# Substitutions in a nanobody against an ABM domain protein

The target is an ABM domain-containing protein from Actinomycetes.

Target sequence: MSTLVTAELFAQPGRGDDVAQLLLDILGESLKHEGCEDIRILRDQNDPDHVTGLTQWTEAHHYTDYLAWRTERGFTATFEAMLTRPLVLHYYDELYHGQGVAARNEQA

Starting nanobody: QVQLQESGGGLVQPGGSLRLSCAASGDIRRFYLMGWYRQSPGKQRELVATISRSGNPSHVYSVKGRFTISRENAKNAWYLQMNSLKPEDTGVYYCHAFSRSSPNSWGQGTQVTVSS

Backbone model:
């Protein structure tokens, strides 16, 4: 059963683009990590310094293993030097996933 | 592997100025964050200032208005201009860089001493 994880990043004022670019540049490594199924990088429309990684993993431990790997290399602490607070994590079970009519019409 | 080398430390009287330089062996446009840290005897290394890949500087409260971080991509270097120096600014100053492949690149440090 897949687990979705959101990692919210609250960048220091004016550093939202820097944080987003870092996430985009490391996606290739993240996507190859064991259990990684999907990654979306999101920007809050009302706060350009609020960036979120929305990720999907085969099991929750795949994400915690991935984060531990980054943390043991010092990546997490250095990354958090661009933030106003530590990254905020939430783990979700996906209750439903569906495709809307607009997405199906692209195949017509 | 990127190598970092500090220069510009020394002995200065209170109220004086120093300019620290960090020279990198590679292209600093690949770094996400470049910074200066300092360590006083018996204390932990503490952040002083950072500058992001896009050029956004940040300074800790105790040095705001006195210290200015800057960078020069063409020379693969970044700097710390230190004005109005106080005895409490005394310590070893280290440059630091964050890259994708090397999140913790450190220089060897340069001594800054502010003393009458």
């Amino acid at each position: 059963m897949s687990t979705l994880v959101t990692a919210e990043l609250f960048a220091q004022p004016g550093r939202g683009d820097d944080v987003a670019q870092l996430l985009l540049d490391i996606l290739g490594e993240s996507l190859k990590h064991e259990g990684c199924e999907d990654i979306r990088i999101l920007r809050d429309q009302n706060d350009p310094d609020h960036v979120t990684g929305l990720t999907q993993w085969t099991e929750a431990h795949h994400y915690t293993d991935y984060l531990a790997w980054r943390t043991e290399r010092g990546f997490t602490a250095t990354f958090e030097a661009m933030l106003t607070r530590p990254l905020v994590l939430h783990y979700y079970d996906e209750l439903y996933h569906g495709q809307g009519v607009a997405a199906r019409n692209e195949q017509a | 592997q990127v190598q970092l080398q500090e220069s510009g430390g020394g002995l200065v009287q209170p109220g004086g100025s120093l300019r620290l330089s960090c020279a990198a062996s590679g292209d600093i446009r690949r770094f996400y964050l470049m910074g200066w840290y300092r360590q006083s005897p018996g204390k932990q290394r503490e952040l002083v200032a950072t500058i992001s890949r896009s050029g956004n500087p940040s300074h800790v409260y105790s040095v705001k208005g006195r210290f200015t971080i800057s960078r020069e991509n063409a020379k693969n270097a970044w700097y710390l201009q230190m004005n109005s120096l106080k005895p409490e600014d005394t310590g070893v100053y280290y440059c630091h860089a964050f890259s994708r492949s090397s999140p913790n690149s450190w220089g060897q440090g340069t001594q800054v001493t502010v003393s009458s």

Numbering is sequential along each chain, with no antibody scheme. All structures and binding outcomes here are predictions from modeling, not measurements.

The nanobody sits across two helical stretches of the target. In CDR2, T50 and N56 hydrogen-bond to target R15, S52 and S54 hydrogen-bond to target D18, and R53 forms a salt bridge with target D25. In CDR1, Y32 meets target L22 and D25, and L33 meets target M82. In CDR3, F98 and P103 lie against target F75, while R100 reaches target D25 and I26.

Every substitution is made in the nanobody, on the running best, which is initially this design.

## S52T+S102D

Does S52T+S102D weaken binding?

Prediction: Yes, greatly.

S52 bonds to target D18, while S102 in CDR3 has no lasting contact. Threonine keeps the hydroxyl, yet the variant has no reliable pose, so contacts cannot explain the loss.

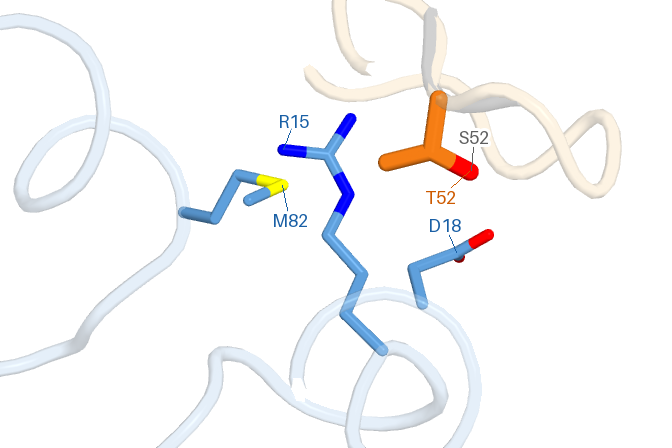
S52T overlaid on the earlier pose near target R15, D18 and M82, with the old side chain gray, the new orange and target residues blue. The close-ups each come from a single predicted structure, whose polar contacts are dashed; the text counts only contacts that most of the models share.

## Y32F+S52N+S58E

Does Y32F+S52N+S58E make the nanobody less effective at binding?

Prediction: Yes, far less effective.

No dependable pose emerges. F32 lacks the hydroxyl for bonding to target D25, N52 lengthens a side chain facing target D18, and E58 adds charge near target Q12 and R15. Any could contribute.

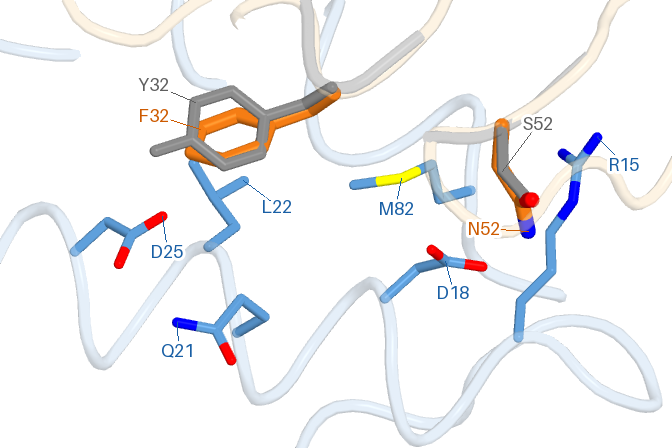
Y32F and S52N overlaid on the earlier pose near target D18, L22 and D25.

## S58Y+R100L

Does S58Y+R100L make a better or a worse binder?

Prediction: A much better binder.

S58 only grazes the target, whereas Y58 rests against target Q12. L100 gives up arginine's contacts with target D25 and I26 and settles against target F75. Added packing plausibly outweighs the lost hydrogen bonds, including one from N56 to target R15. This becomes the running best.

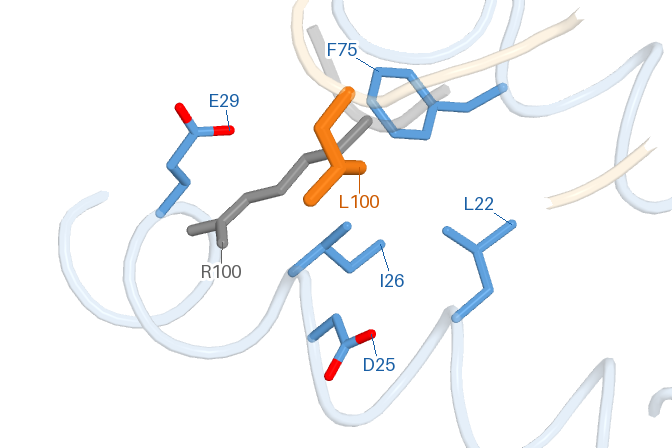
R100L among target D25, I26 and F75.

## I51L+S54D+N56Y

Does I51L+S54D+N56Y compromise recognition of the target?

Prediction: Yes, severely.

The pose changes. Positions 54 and 56 leave target D18, G14 and R15 for target H90, and position 51 loses its faint touch on R15. Repulsion between D54 and target D18 is one possible cause.

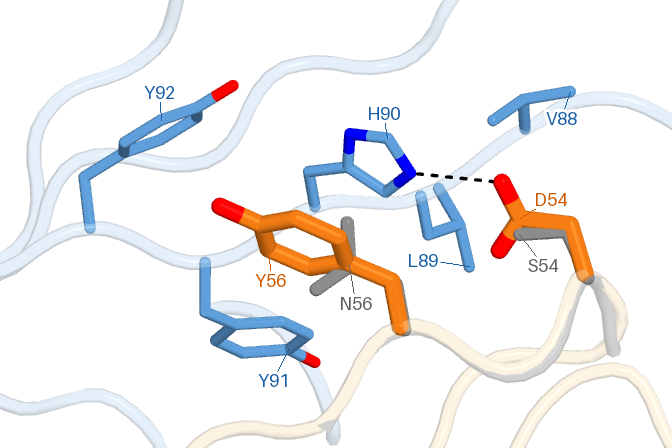
N56Y and S54D near target H90 and Y91, with the old binder overlaid on the new pose.

## S54H+F98R

Is binding weakened by S54H+F98R?

Prediction: Yes, sharply.

The pose becomes uncertain. F98 lies against target L22, G74, F75 and T78, a largely nonpolar patch that probably suits a charge poorly. H54 also removes a hydroxyl facing target D18.

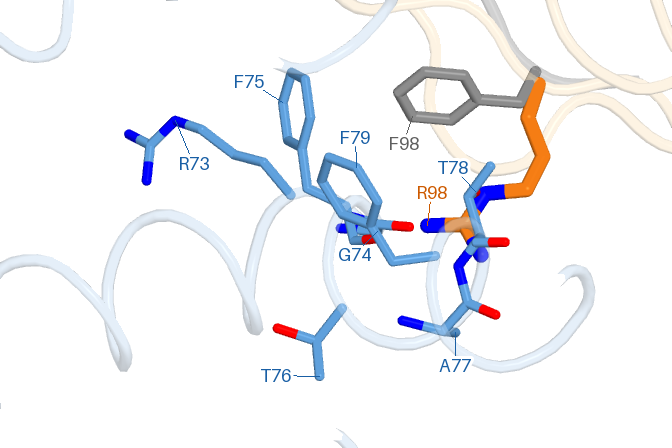
F98R overlaid on the earlier pose near target G74, F75 and T78.

## S52T+S101E

Does S52T+S101E leave the nanobody less effective?

Prediction: No, about equally effective.

T52 keeps the bond to target D18 and adds packing against target R15 and M82, while N56 regains its bond to R15. Position 101 stays out of steady contact. Threonine evidently can fit, but the running best stands.

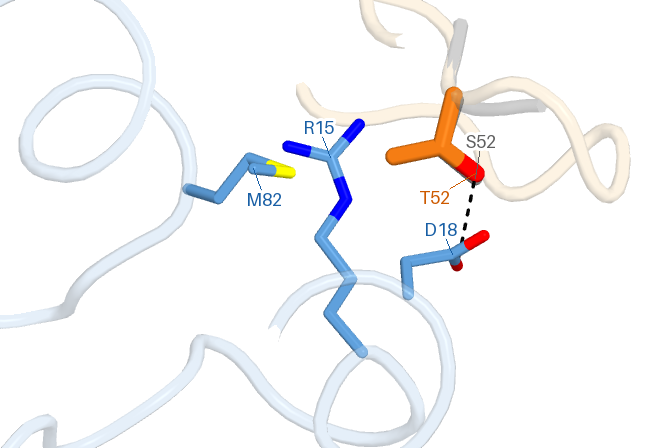
S52T beside target R15, D18 and M82.

## L33V+P103H

Is the binder better or worse with L33V+P103H?

Prediction: Much worse.

L33 spans target T78, A81 and M82; the shorter valine misses T78. H103 meets target R73 as proline does. Despite gains elsewhere, S54 loses its backbone bond to target D18 and F98 leaves target L22, suggesting altered seating.

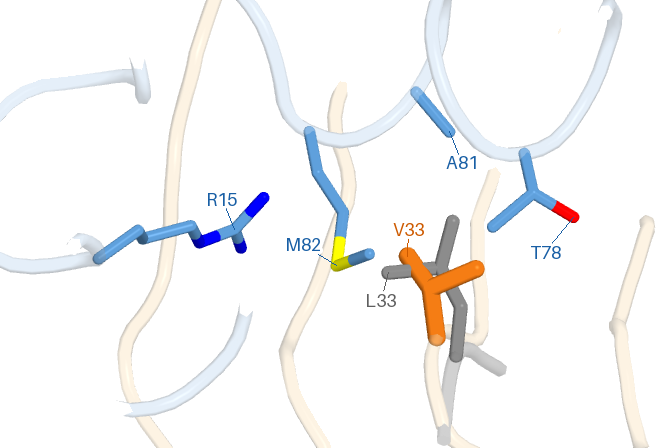
L33V facing target T78, A81 and M82.

## L33Q+P103Y

Does recognition suffer with L33Q+P103Y?

Prediction: Yes, heavily.

Q33 bonds to target R15 and keeps M82, but loses T78 and A81. N56 stops packing against R15. Y103 reaches target F75 as well as R73, yet this apparently cannot offset a polar residue in leucine's place.

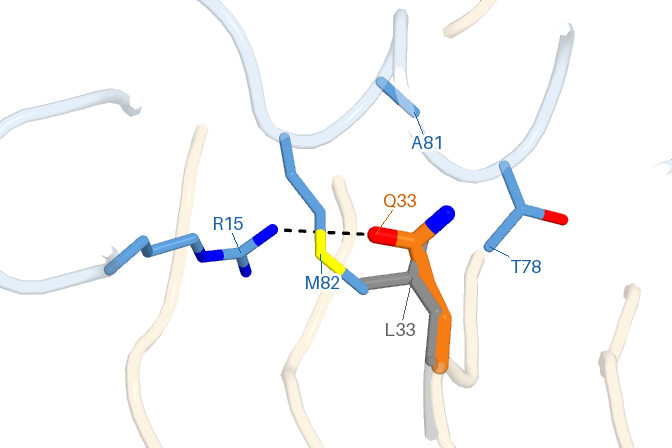
L33Q near target R15, T78, A81 and M82.

## Y58S+L100R+S102D

Does Y58S+L100R+S102D weaken binding?

Prediction: Yes, by a wide margin.

Two starting residues return. S58 hydrogen-bonds to target Q12, and R100 leaves target F75 for D25. D102 makes no steady contact. The result fits a preference for packing at 58 or 100, though the added charge may matter too.

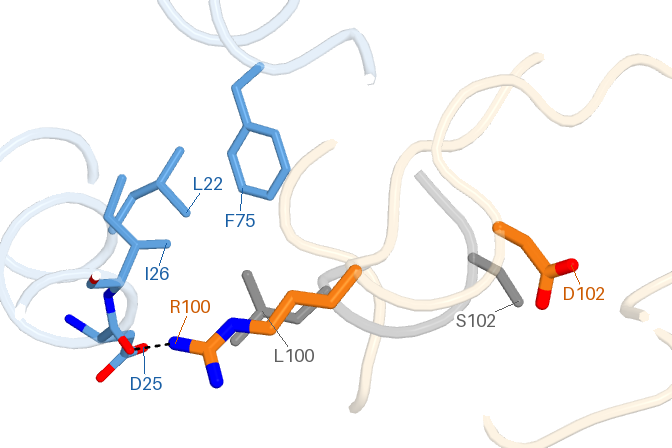
L100R and S102D, shown with target D25, I26 and F75.

## Y32L+L33F

Does Y32L+L33F render the binder less effective?

Prediction: Yes, much less.

No reliable pose is found. L32 cannot hydrogen-bond to target D25, and F33 may be too bulky against target T78, A81 and M82.

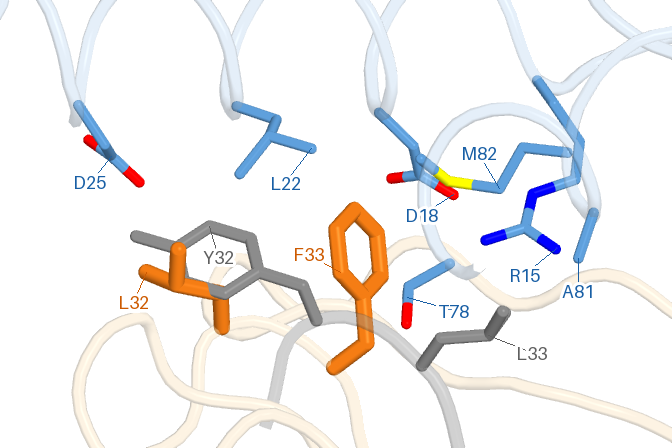
Y32L and L33F with target L22, D25, T78 and M82.

## Y32S+R53F+Y58N

Does Y32S+R53F+Y58N give a better or a worse binder?

Prediction: A far worse binder.

These remove the rings lying against target L22 and Q12, along with the salt bridge to target D25. The pose is unresolved, so the losses cannot be weighed separately.

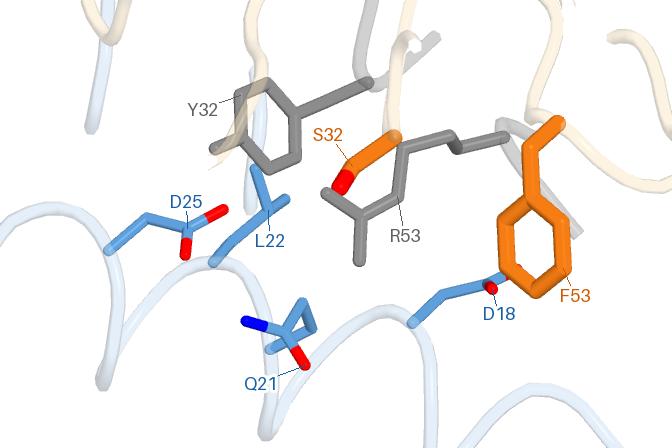
Y32S and R53F near target D18, L22 and D25.

## L33V+S101G

Does L33V+S101G compromise recognition?

Prediction: Yes, substantially.

V33 merely brushes target T78 and loses A81 and M82. S54 again loses its backbone bond to target D18. With position 101 still out of contact, this second valine result suggests that leucine's reach matters.

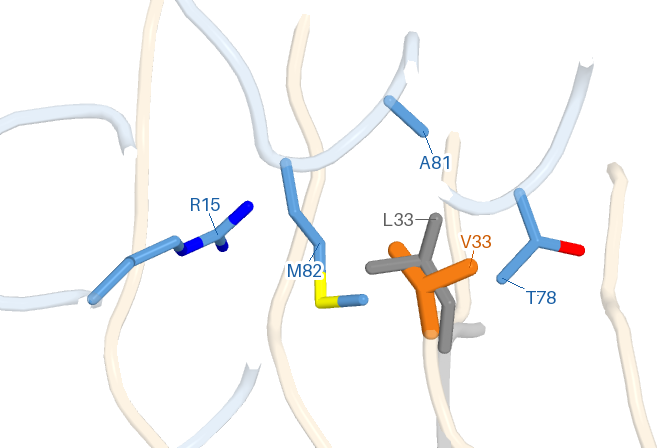
L33V with target T78, A81 and M82.

## Y32F+F98L

Does binding weaken with Y32F+F98L?

Prediction: Yes, markedly.

Although both changes are conservative, no trustworthy pose remains. F32 forfeits the hydroxyl facing target D25, and L98 offers less surface to target F75 and T78. Either may be responsible.

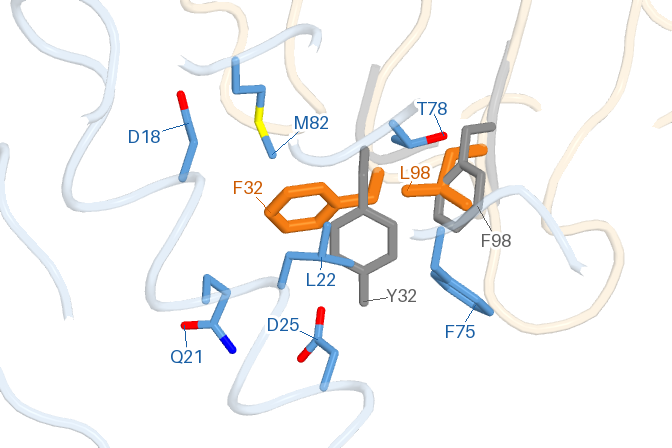
Y32F and F98L near target L22, D25, F75 and T78.

## S52T+Y58F+P103K

Does S52T+Y58F+P103K make binding less effective?

Prediction: No, more effective.

T52 again adds target R15 and M82 to its D18 contact. F58 holds target Q12 without a hydroxyl. K103 reaches target F75 as well as R73, perhaps through its long carbon chain. N56 regains its bond to R15, while F98 leaves target L22. No substitution is isolated, and all three enter the running best.

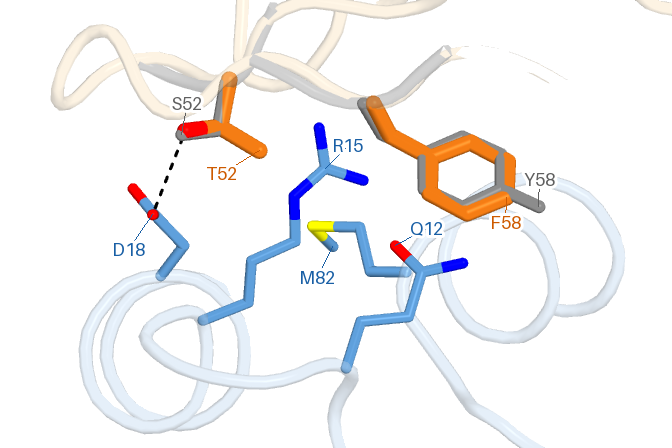
S52T and Y58F with target Q12, R15, D18 and M82.

## N56Y+P57A+L100I

Is the binder better or worse after N56Y+P57A+L100I?

Prediction: Far worse.

The pose shifts. Y56 still touches target R15 but trades its hydrogen bonds there for contacts with target A81 and M82. Position 57 loses its slight contact, and I100 leaves target F75, only skimming D25. Both N56Y variants move, hinting that asparagine helps position CDR2.

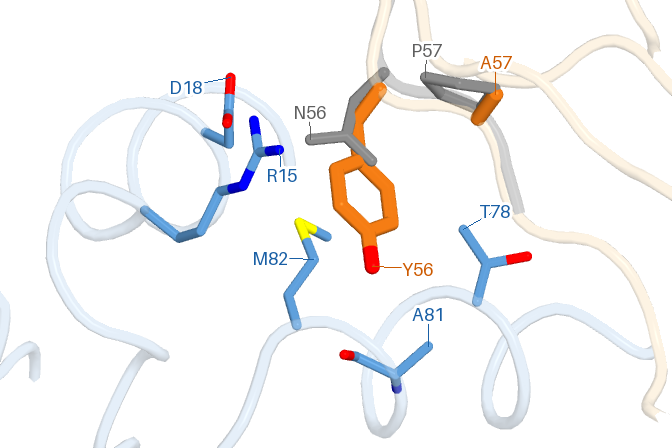
N56Y and P57A near target R15, A81 and M82, with the old binder overlaid on the new pose.

## S54R+N104T

Does S54R+N104T compromise recognition?

Prediction: No, recognition is about the same.

R54 keeps the backbone bond to target D18 and lies against D17 and D18, an acidic pair likely to tolerate positive charge. N56 trades some contact with target R15 for a bond to D18. Position 104 in CDR3 remains peripheral, near target G74. The running best is unchanged.

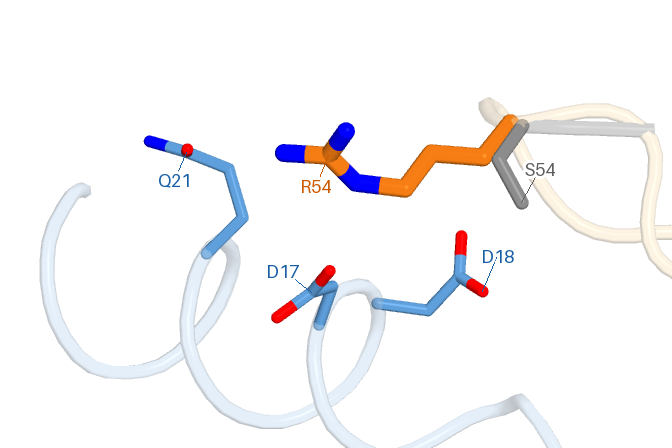
S54R beside target D17, D18 and Q21.

## T50I+R53L+S54D

Does T50I+R53L+S54D weaken binding?

Prediction: Yes, greatly.

The original residues bond to target R15, D25 and D18, respectively. The variant takes another pose, in which none of the replacements makes steady contact. Dismantling this polar network is the likely cause.

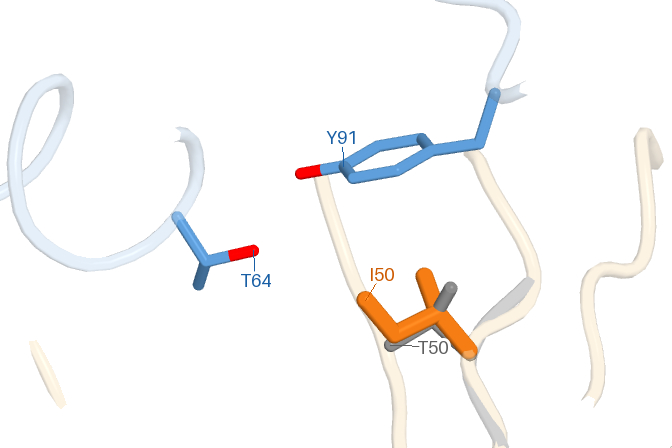
T50I with target T64 and Y91, with the old binder overlaid on the new pose.

## What this target wants from a binder

The best design carries S52T+S58F+R100L+P103K relative to the start. It is predicted to bind far better, with a confidently modeled interface.

Final sequence: QVQLQESGGGLVQPGGSLRLSCAASGDIRRFYLMGWYRQSPGKQRELVATITRSGNPFHVYSVKGRFTISRENAKNAWYLQMNSLKPEDTGVYYCHAFSLSSKNSWGQGTQVTVSS

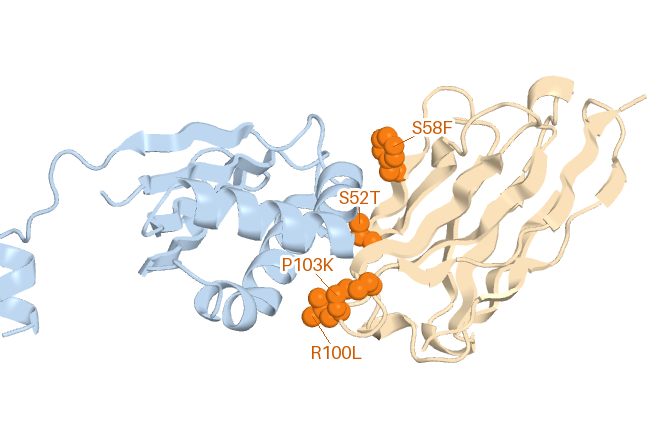
The final complex, with the target pale blue, the binder pale orange and side chains that differ from the start as orange spheres.

The predictions favor a polar CDR2 core: T50 and N56 for target R15, a small hydroxyl residue at 52 and serine or arginine at 54 for target D18, and R53 for target D25. Around it they favor Y32 against target L22 and D25, L33 against target T78 and M82, and an aromatic ring at 58 against target Q12. F98, L100 and the long side chain of K103 gather around target F75.

They disfavor aspartate at 54, tyrosine at 56, shorter, polar or bulkier residues at 33, and replacing Y32 or F98. Since substitutions always come in groups, each preference is an inference, and those seen repeatedly deserve the most weight.